Client: Which surface does my minibinder cover? The target is a NUDIX family protein from Iridoviridae.

Target sequence: MALCKCCTFYTWNYIKSNEWVGFSEERRMKAGGIILHNGKILIVQTREKKWGFPKGGIETSENVIKCAEREVLEETSLSLSFEDSNKIRISDVTFYVKYLNEDPPDLNLGMIKNPGNDCTGIGWIRLGCLKKMVEKSNSHSDPVLNRSIRMFMKKYAYFF

Starting binder: MEEELRKAIKILLELHEKNPDKKFSMTLRGYDEEGNEVIYNIEVYPPGFITMVRITIEVKKKQ

In silico complex, binder last:
């Protein structure tokens, strides 16, 4: 098995916040970002479980683009604008697609100590490595990759 | 602390590059703004498919 030195992932334990139990229950529509740089795509882990694109529910006072920008900031520390970005819809999520021209900043390690934040991992994955992971998995029951990322690889990755 | 954590990760990743079949780890200890001890356990695992850097955070609240 070949090692992919260009695909380094960071994971950390989920830090619960007892003061926030029962705050947000359900989200109907979601928005997020598919962020590419140098042949890699940015993915995050939710609550130490599956990996996918950064995303979250649209709040009452924000539009779809602002939700996507906020969720990307909260889960990746990247402050991005999606105003000129193309979008795709996968299930109940609107994803804005953005190519970064400049090297992204190093991981903001401050977000690791963020109690109540559902994000427990982050990494840039080379599209070729992600393709191999999807090819090795059943598209309906993958234990590592969520549905959005599998659907993206099936329908869109050949154009990147 | 963040700078120390970055340096530790760099060291562990360099060791991993030289010996990819071995697990490497390091423990960092510090204090937060409230005086609680914060312990970081950093591990770089031998690869299955991709490299994994695991950071386990324990906060020992001041009693």
């Amino acid at each position: 098995m070949a090692l992919c030195k260009c695909c380094t992932f960071y994971t950390w334990n989920y830090i619960k916040s007892n003061e926030w139990v029962g705050f947000s229950e359900e989200r109907r529509m979601k928005a997020g970002g598919i962020i590419l740089h140098n042949g890699k795509i940015l993915i995050v882990q939710t609550r130490e479980k599956k990996w996918g694109f950064p995303k979250g529910g649209i709040e009452t006072s924000e539009n779809v683009i602002k939700c996507a920008e906020r969720e990307v900031l909260e889960e990746t520390s990247l402050s991005l604008s999606f105003e000129d970005s193309n979008k795709i819809r996968i299930s109940d999520v609107t994803f804005y697609v953005k190519y970064l021209n400049e090297d992204p900043p190093d991981l903001n390690l401050g977000m690791i100590k963020n109690p109540g934040n559902d994000c427990t991992g982050i990494g840039w994955i080379r599209l070729g490595c992600l393709k191999k992971m999807v090819e090795k998995s059943n598209s309906h029951s993958d234990p590592v990759l969520n549905r959005s990322i599998r659907m993206f690889m099936k329908k869109y990755a050949y154009f990147f | 602390m963040e700078e120390e954590l970055r340096k530790a990760i760099k060291i562990l990743l360099e060791l991993h590059e030289k010996n990819p079949d071995k697990k490497f780890s390091m423990t960092l200890r510090g204090y937060d703004e409230e005086g609680n001890e914060v312990i970081y356990n950093i591990e770089v695992y031998p690869p299955g498919f991709i490299t994994m850097v695991r950071i386990t955070i324990e906060v020992k609240k001041k009693q």

Consultant: It covers a strand near the target's N-terminus and the helical patches on either side. The binder's third strand pairs with target C7 through T11, its first helix rests on target L109, and its loop residue F49 lies against target C129, K132 and M133. All structures and binding outcomes here are computed, with no experimental measurement behind them. Each design is compared with the baseline, the best so far.

Client: Take P46->R/R54->H. Binder P46, in the second strand, has no stable partner. R54, in the third, touches target T11 and W12, hydrogen-bonds to the W12 backbone and forms a salt bridge with E48. True or false: predicted binding weakens.

Consultant: False; it is predicted to bind far better, and this becomes the baseline. The pose shifts. R46 lies against target L3 and hydrogen-bonds to the C4 backbone, while H54 hydrogen-bonds to target T11 and N13. Securing both ends of the paired strand may explain the gain, though neither swap is isolated.

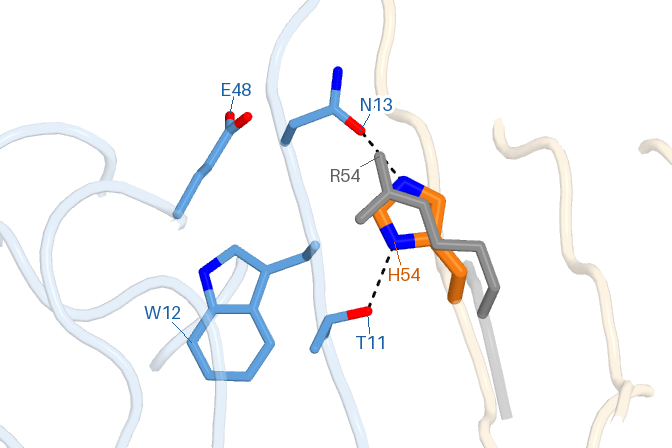
R54->H, with the old side chain gray, the new one orange, and target T11, W12, N13 and E48 blue. Here and below, any dashes link polar atoms that lie close in one sampled model; the discussion ignores those that don't recur across predictions.

Client: Binder L13, in the helix, grazes target T8 and Y10, and E58, in the third strand, rests on target I15. Does L13->F/E58->M gain or lose affinity?

Consultant: It loses a great deal of predicted affinity. F13 only brushes target T8, M58 stays on target I15, and binder E2 loses a salt bridge to target K113. These small changes leave the size of the drop unexplained.

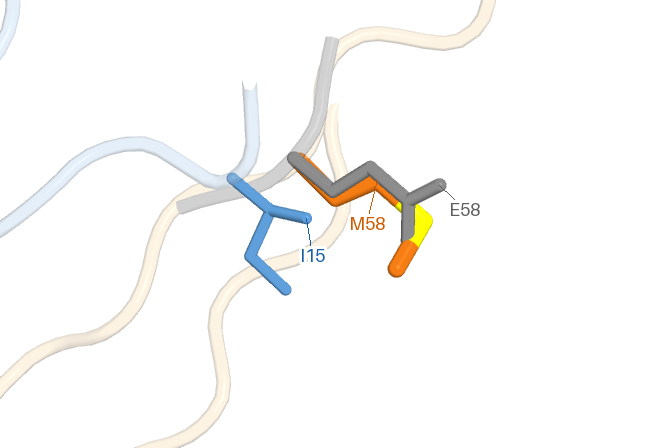
E58->M beside target I15.

Client: Does L13->H/T56->N disrupt association? Binder L13 makes only those glancing contacts, while T56 hydrogen-bonds to target N13 and touches I15.

Consultant: Yes, modelled association is weaker. H13 gains a hydrogen bond to target T8, but N56 scarcely reaches target N13 or I15, and binder H54 loses its bond to N13. Threonine suits strands better than asparagine, so this end may loosen.

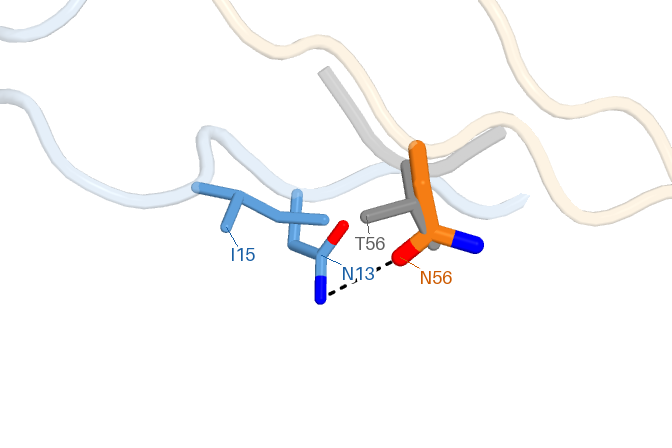
T56->N with target N13 and I15.

Client: Binder P47 touches target S141, while V53 pairs with the backbone of target F9 and T11 and leans on Y10. Classify P47->L/V53->L as affinity-enhancing, affinity-reducing or neutral.

Consultant: Strongly affinity-reducing, by prediction. L53 keeps valine's contacts, but L47 finds no lasting partner, and binder R46 loses its bond to target C4. The segment leading into the binder's loop may be disturbed, and leucine also favors strands less than valine does.

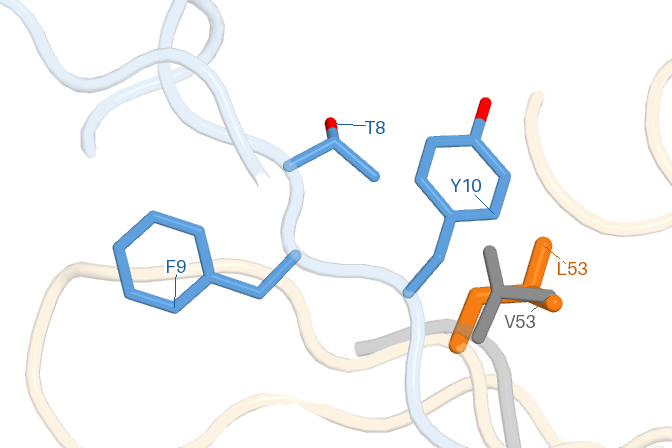
V53->L against target T8, F9 and Y10.

Client: Characterise I50->S/V53->I. Binder I50, starting the third strand, nestles among target C4, C7, F9 and M133, and V53 sits on target Y10.

Consultant: Unfavorable: predicted binding suffers. I53 adds contact with target T8. S50 makes a backbone bond to target C4 and still touches F9, but gives up C7 and M133. Serine is probably too small and polar for this greasy hollow.

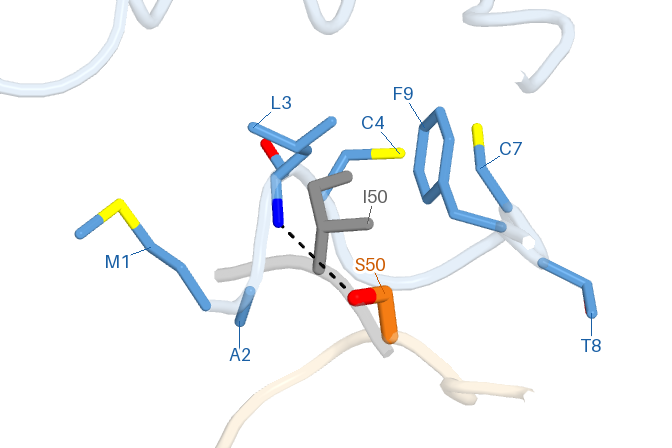
I50->S with target C4, C7, F9 and their neighbors.

Client: Would ordering F49->Y/I50->L give me a better binder? Binder I50 occupies that hollow, and F49 touches target A2, L3, C4, C129, K132 and M133.

Consultant: No, the prediction is a far worse binder. Y49 picks up target M1 but leaves K132 and M133, while L50 trades target C7 and M133 for P143. Even an added hydroxyl and a relocated branch seem enough, together, to spoil the fit.

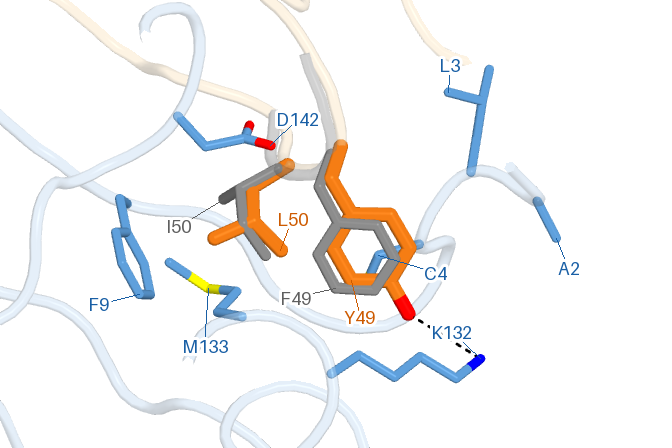
F49->Y/I50->L among target L3, C4, F9, K132 and M133.

Client: In P47->S/I57->R, the binder's proline touches target S141, and its isoleucine pairs with the backbone of target N13 and I15 while touching Y14 and I112. True or false: this binds less well than the baseline.

Consultant: False; it is predicted to bind better, and both swaps join the baseline. S47 skims target S141, D142 and P143. R57 keeps a backbone bond to target N13 and lies along I112 and K113. Binder T51 gains backbone pairing with target C7, and binder R46 now bonds to target M1 instead of C4. Arginine's reach or a more flexible approach to the loop may help. Binder E2 loses its salt bridge here too, so that bridge appears dispensable.

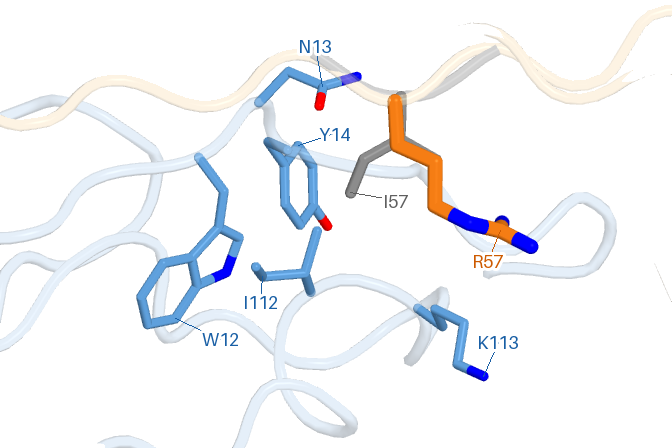
I57->R with target N13, Y14, I112 and K113.

Client: Binder E2, in the helix, touches target L109, and M52, in the third strand, covers target F9. Explain whether E2->F/M52->Q gains or loses affinity.

Consultant: It loses heavily in computed affinity. F2 spreads over target L109, G110 and K113, while Q52 leaves target F9 and hydrogen-bonds to T11. That polar bond may be poor compensation for uncovering an aromatic ring.

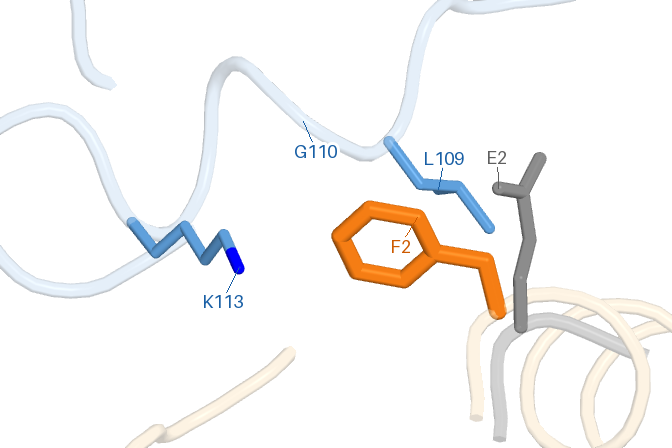
E2->F beside target L109, G110 and K113.

Client: Does F49->M/T51->V disrupt association? Binder F49 now touches target M1, L3, C129, K132 and M133, while T51 pairs with target C7 and F9 and touches T8.

Consultant: Yes, severely in the prediction. V51 preserves the pairing and adds target L3, but M49 loses target L3 and M133. A flexible chain may fill this site less well than a flat ring.

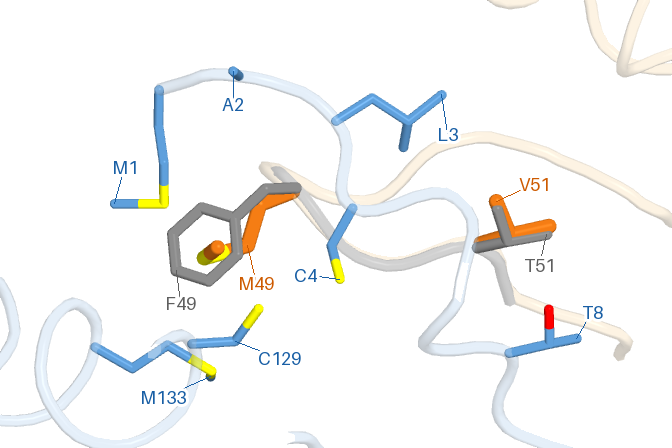
F49->M/T51->V with target M1, L3, T8, C129 and M133.

Client: How would you classify V53->R/H54->N? Binder V53 lies on target Y10 in the middle of the strand pairing, and H54 bonds to target T11 and touches W12.

Consultant: Sharply affinity-reducing, as modelled. No reliable bound arrangement emerges, so new contacts cannot be described. A long, charged side chain at the center of the pairing, plus the loss of the histidine ring, plausibly undermines it.

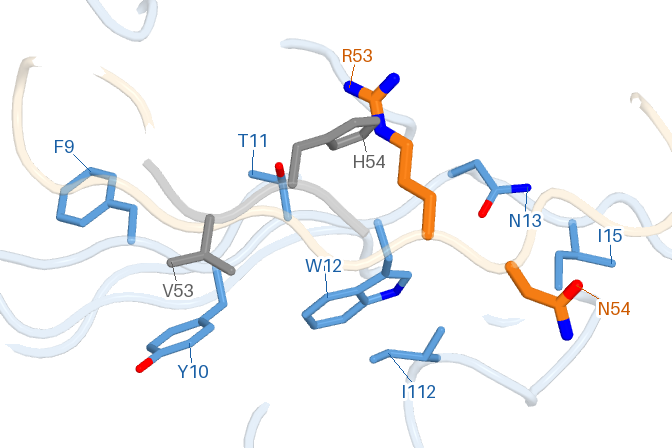
V53->R/H54->N laid onto the earlier design's pose, with target Y10, T11, W12 and N13.

Client: What is the effect of L5->F/Y40->F? Binder L5, in the helix, meets target L109, and Y40, in the second strand, just reaches target K113.

Consultant: Unfavorable: binding is expected to suffer. F5 touches target L109 and I112, F40 remains peripheral, and binder F49 loses target L3. Extra bulk under the helix might shift the binder, but the contacts give no clear cause.

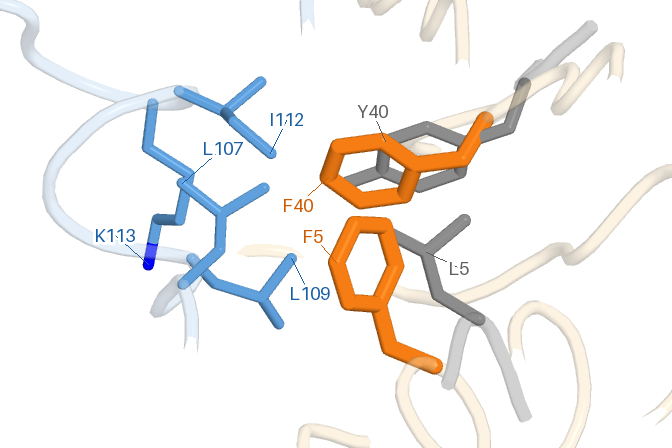
L5->F/Y40->F near target L107, L109, I112 and K113.

Client: Would E2->L/F49->R be a better binder to order? Binder E2 rests on target L109, and F49 spans the target's N-terminus and its helix around M133.

Consultant: No, it is predicted to be much worse. L2 stays on target L109. R49 keeps the backbone bond to target C4 but loses the ring's packing and approaches target R126. Lost nonpolar contact and repulsion between positive charges probably both contribute.

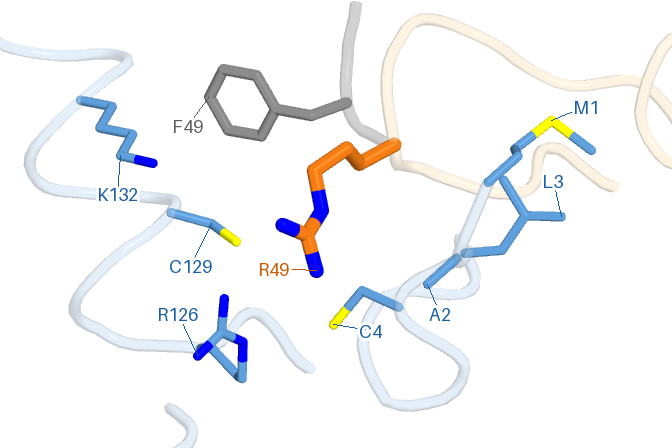
F49->R with target C4, R126, C129 and K132.

Client: Binder E2 touches target L109, and R57 lies along target I112 and K113. True or false: E2->M/R57->G binds less well than the baseline.

Consultant: True, predicted binding is weaker. M2 adds target K113, while G57 retains only the backbone bond to target N13. Glycine offers no side chain to that helical patch and may also let the strand fray.

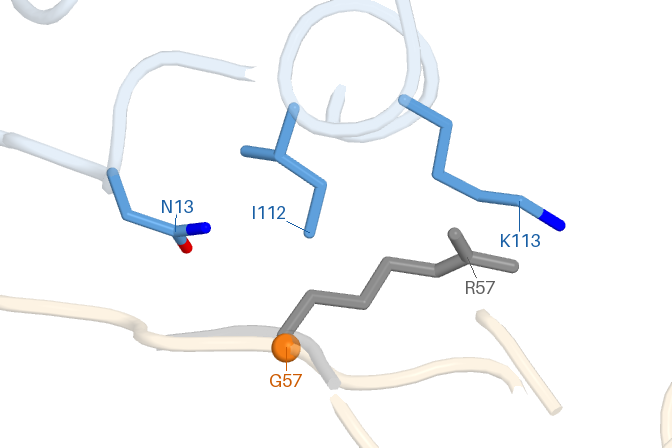
R57->G with target N13, I112 and K113.

Client: Does R6->K/T56->S gain or lose affinity? Binder R6 hydrogen-bonds to the backbone of target L107 and touches L109, while T56 now only grazes target N13.

Consultant: Neither; predicted affinity is about the same, and the baseline stays. K6 keeps target L109 without the L107 bond, and S56 still grazes target N13. Binder I55 also loses its backbone bond to N13, suggesting that neither bond is essential.

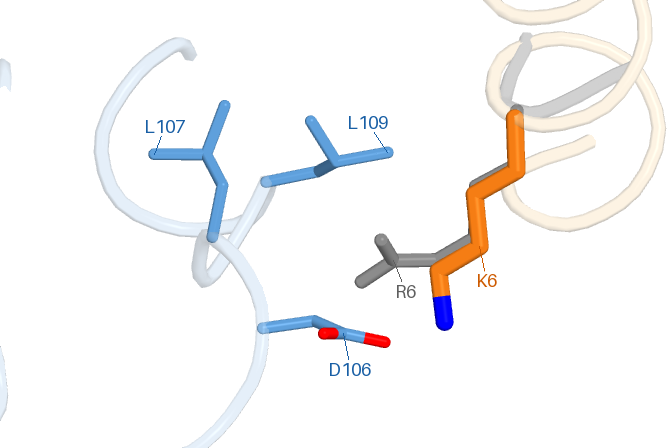
R6->K beside target D106, L107 and L109.

Client: Is association disrupted by F49->N/R57->E? Binder F49 fills its site between target L3 and M133, and R57 covers target I112 and K113.

Consultant: Yes, computed association is much weaker. E57 forms a salt bridge with target K113 but leaves I112, and N49 makes only faint contacts. The new charge pair apparently cannot make up for the lost packing.

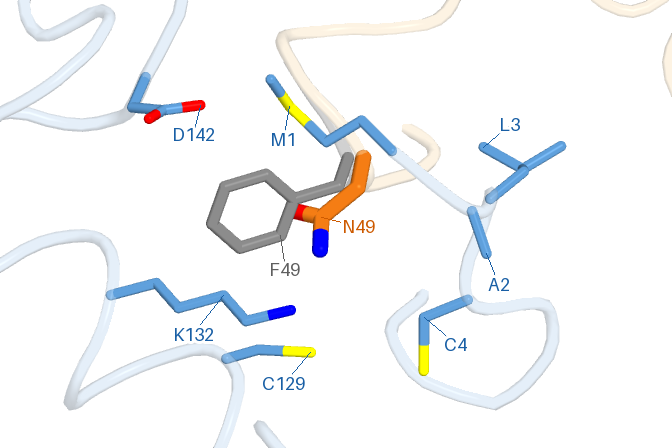
F49->N with target L3, C4, C129, K132 and D142.

Client: Classify F49->H/T51->Q. Binder F49 has that same broad packing, and the T51 side chain touches target T8.

Consultant: Roughly neutral for predicted affinity, so the baseline stands. H49 keeps target M1 and the C4 backbone bond, and hydrogen-bonds to D142. Q51 hydrogen-bonds to target T8, and neighboring binder residues engage target S141 and P143. These additions may offset the packing lost on the target's helix.

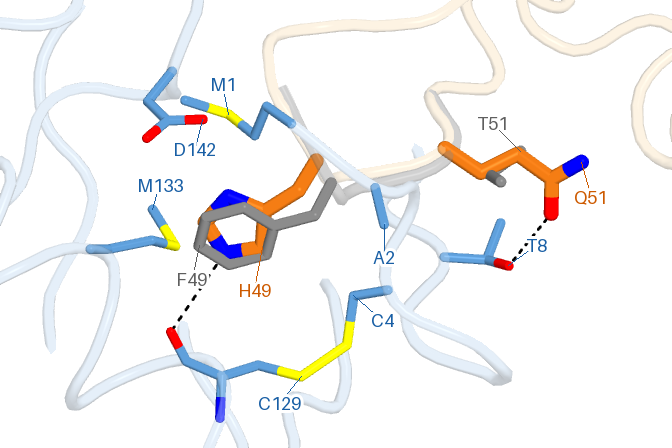
F49->H/T51->Q with target M1, C4, T8 and D142.

Client: Characterise R6->E/F49->W. Binder R6 contacts target L107 and L109, and F49 contacts target M1, L3, C129, K132 and M133.

Consultant: Unfavorable: modelled binding declines. E6 loses the bond to target L107 and hardly meets L109, while W49 keeps the ring's partners except target L3. A looser helix, an oversized ring or both could be responsible.

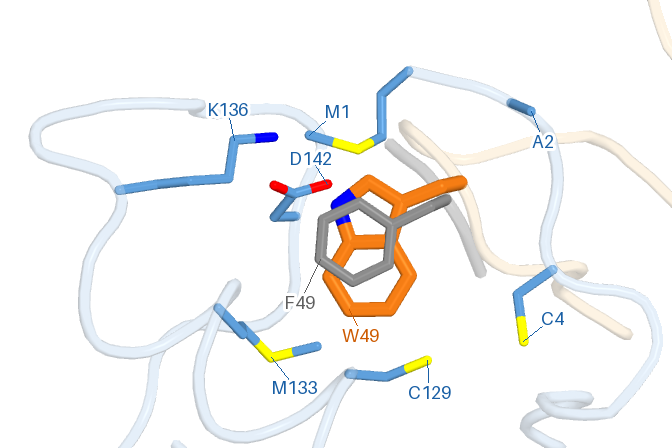
F49->W with target M1, C4, C129 and M133.

Client: Would ordering I50->Q/V53->I improve on the baseline? Binder I50 now touches target F9 and M133, and V53 rests on target Y10.

Consultant: No, expect a far worse binder. I53 again adds target T8, but Q50 loses target M133, and binder F49 slips off target M1 and L3. A polar group in the hollow is a likely cause, although both polar swaps at position 50 come with V53->I, so their effects cannot be separated.

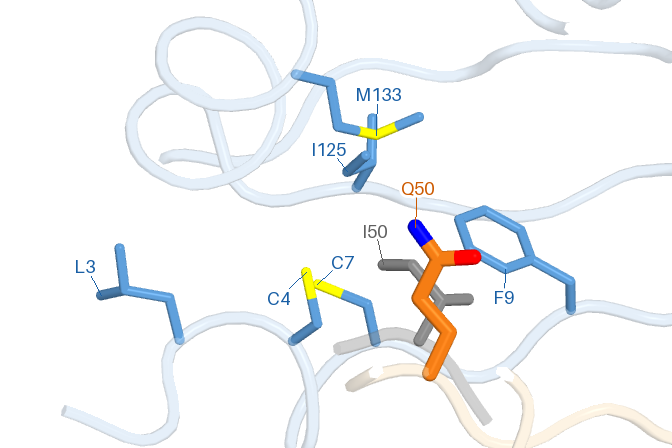
I50->Q among target C4, C7, F9, I125 and M133.

Client: Which design is best overall?

Consultant: The one carrying P46->R/P47->S/R54->H/I57->R. It has a confidently modelled interface and is predicted to bind far better than the start.

Final binder: MEEELRKAIKILLELHEKNPDKKFSMTLRGYDEEGNEVIYNIEVYRSGFITMVHITREVKKKQ

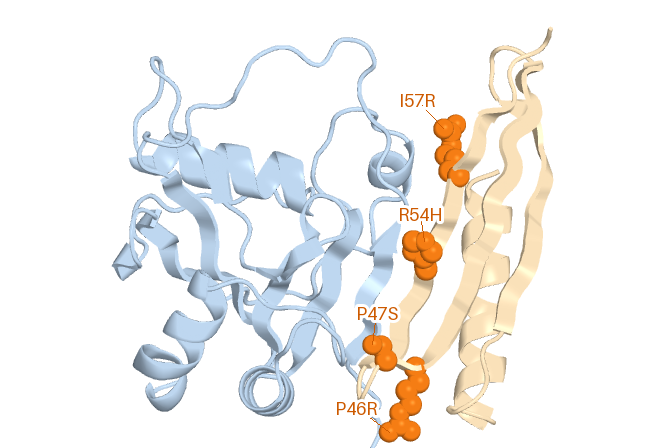
The final complex, with the target pale blue, the binder pale orange and side chains that differ from the start as orange spheres.

Client: What does this target want from a binder?

Consultant: The predictions favor a strand that pairs with target C7 through N13, using the backbone of binder positions 51, 53, 55 and 57. Since the swaps come in pairs, individual side-chain preferences are inferences. Along that strand, the favored residues are nonpolar I50 and M52 over target F9, compact V53 on target Y10, and H54 against target T11 and W12.

At binder position 49, a modestly sized flat ring fares best: phenylalanine, or histidine alongside Q51 with compensating hydrogen bonds. On the flanks, the predictions favor long side chains, with R46 reaching the target's N-terminus and R57 lying on target I112 and K113. The binder's helix covers target L109, with leucine at position 5 and arginine or lysine at 6.

They disfavor larger rings, flexible chains or positive charge at binder position 49, polar residues at 50 and 52, a long charged residue at 53, and glycine at 57. An extra hydrogen bond or salt bridge seldom repays lost nonpolar packing in these designs.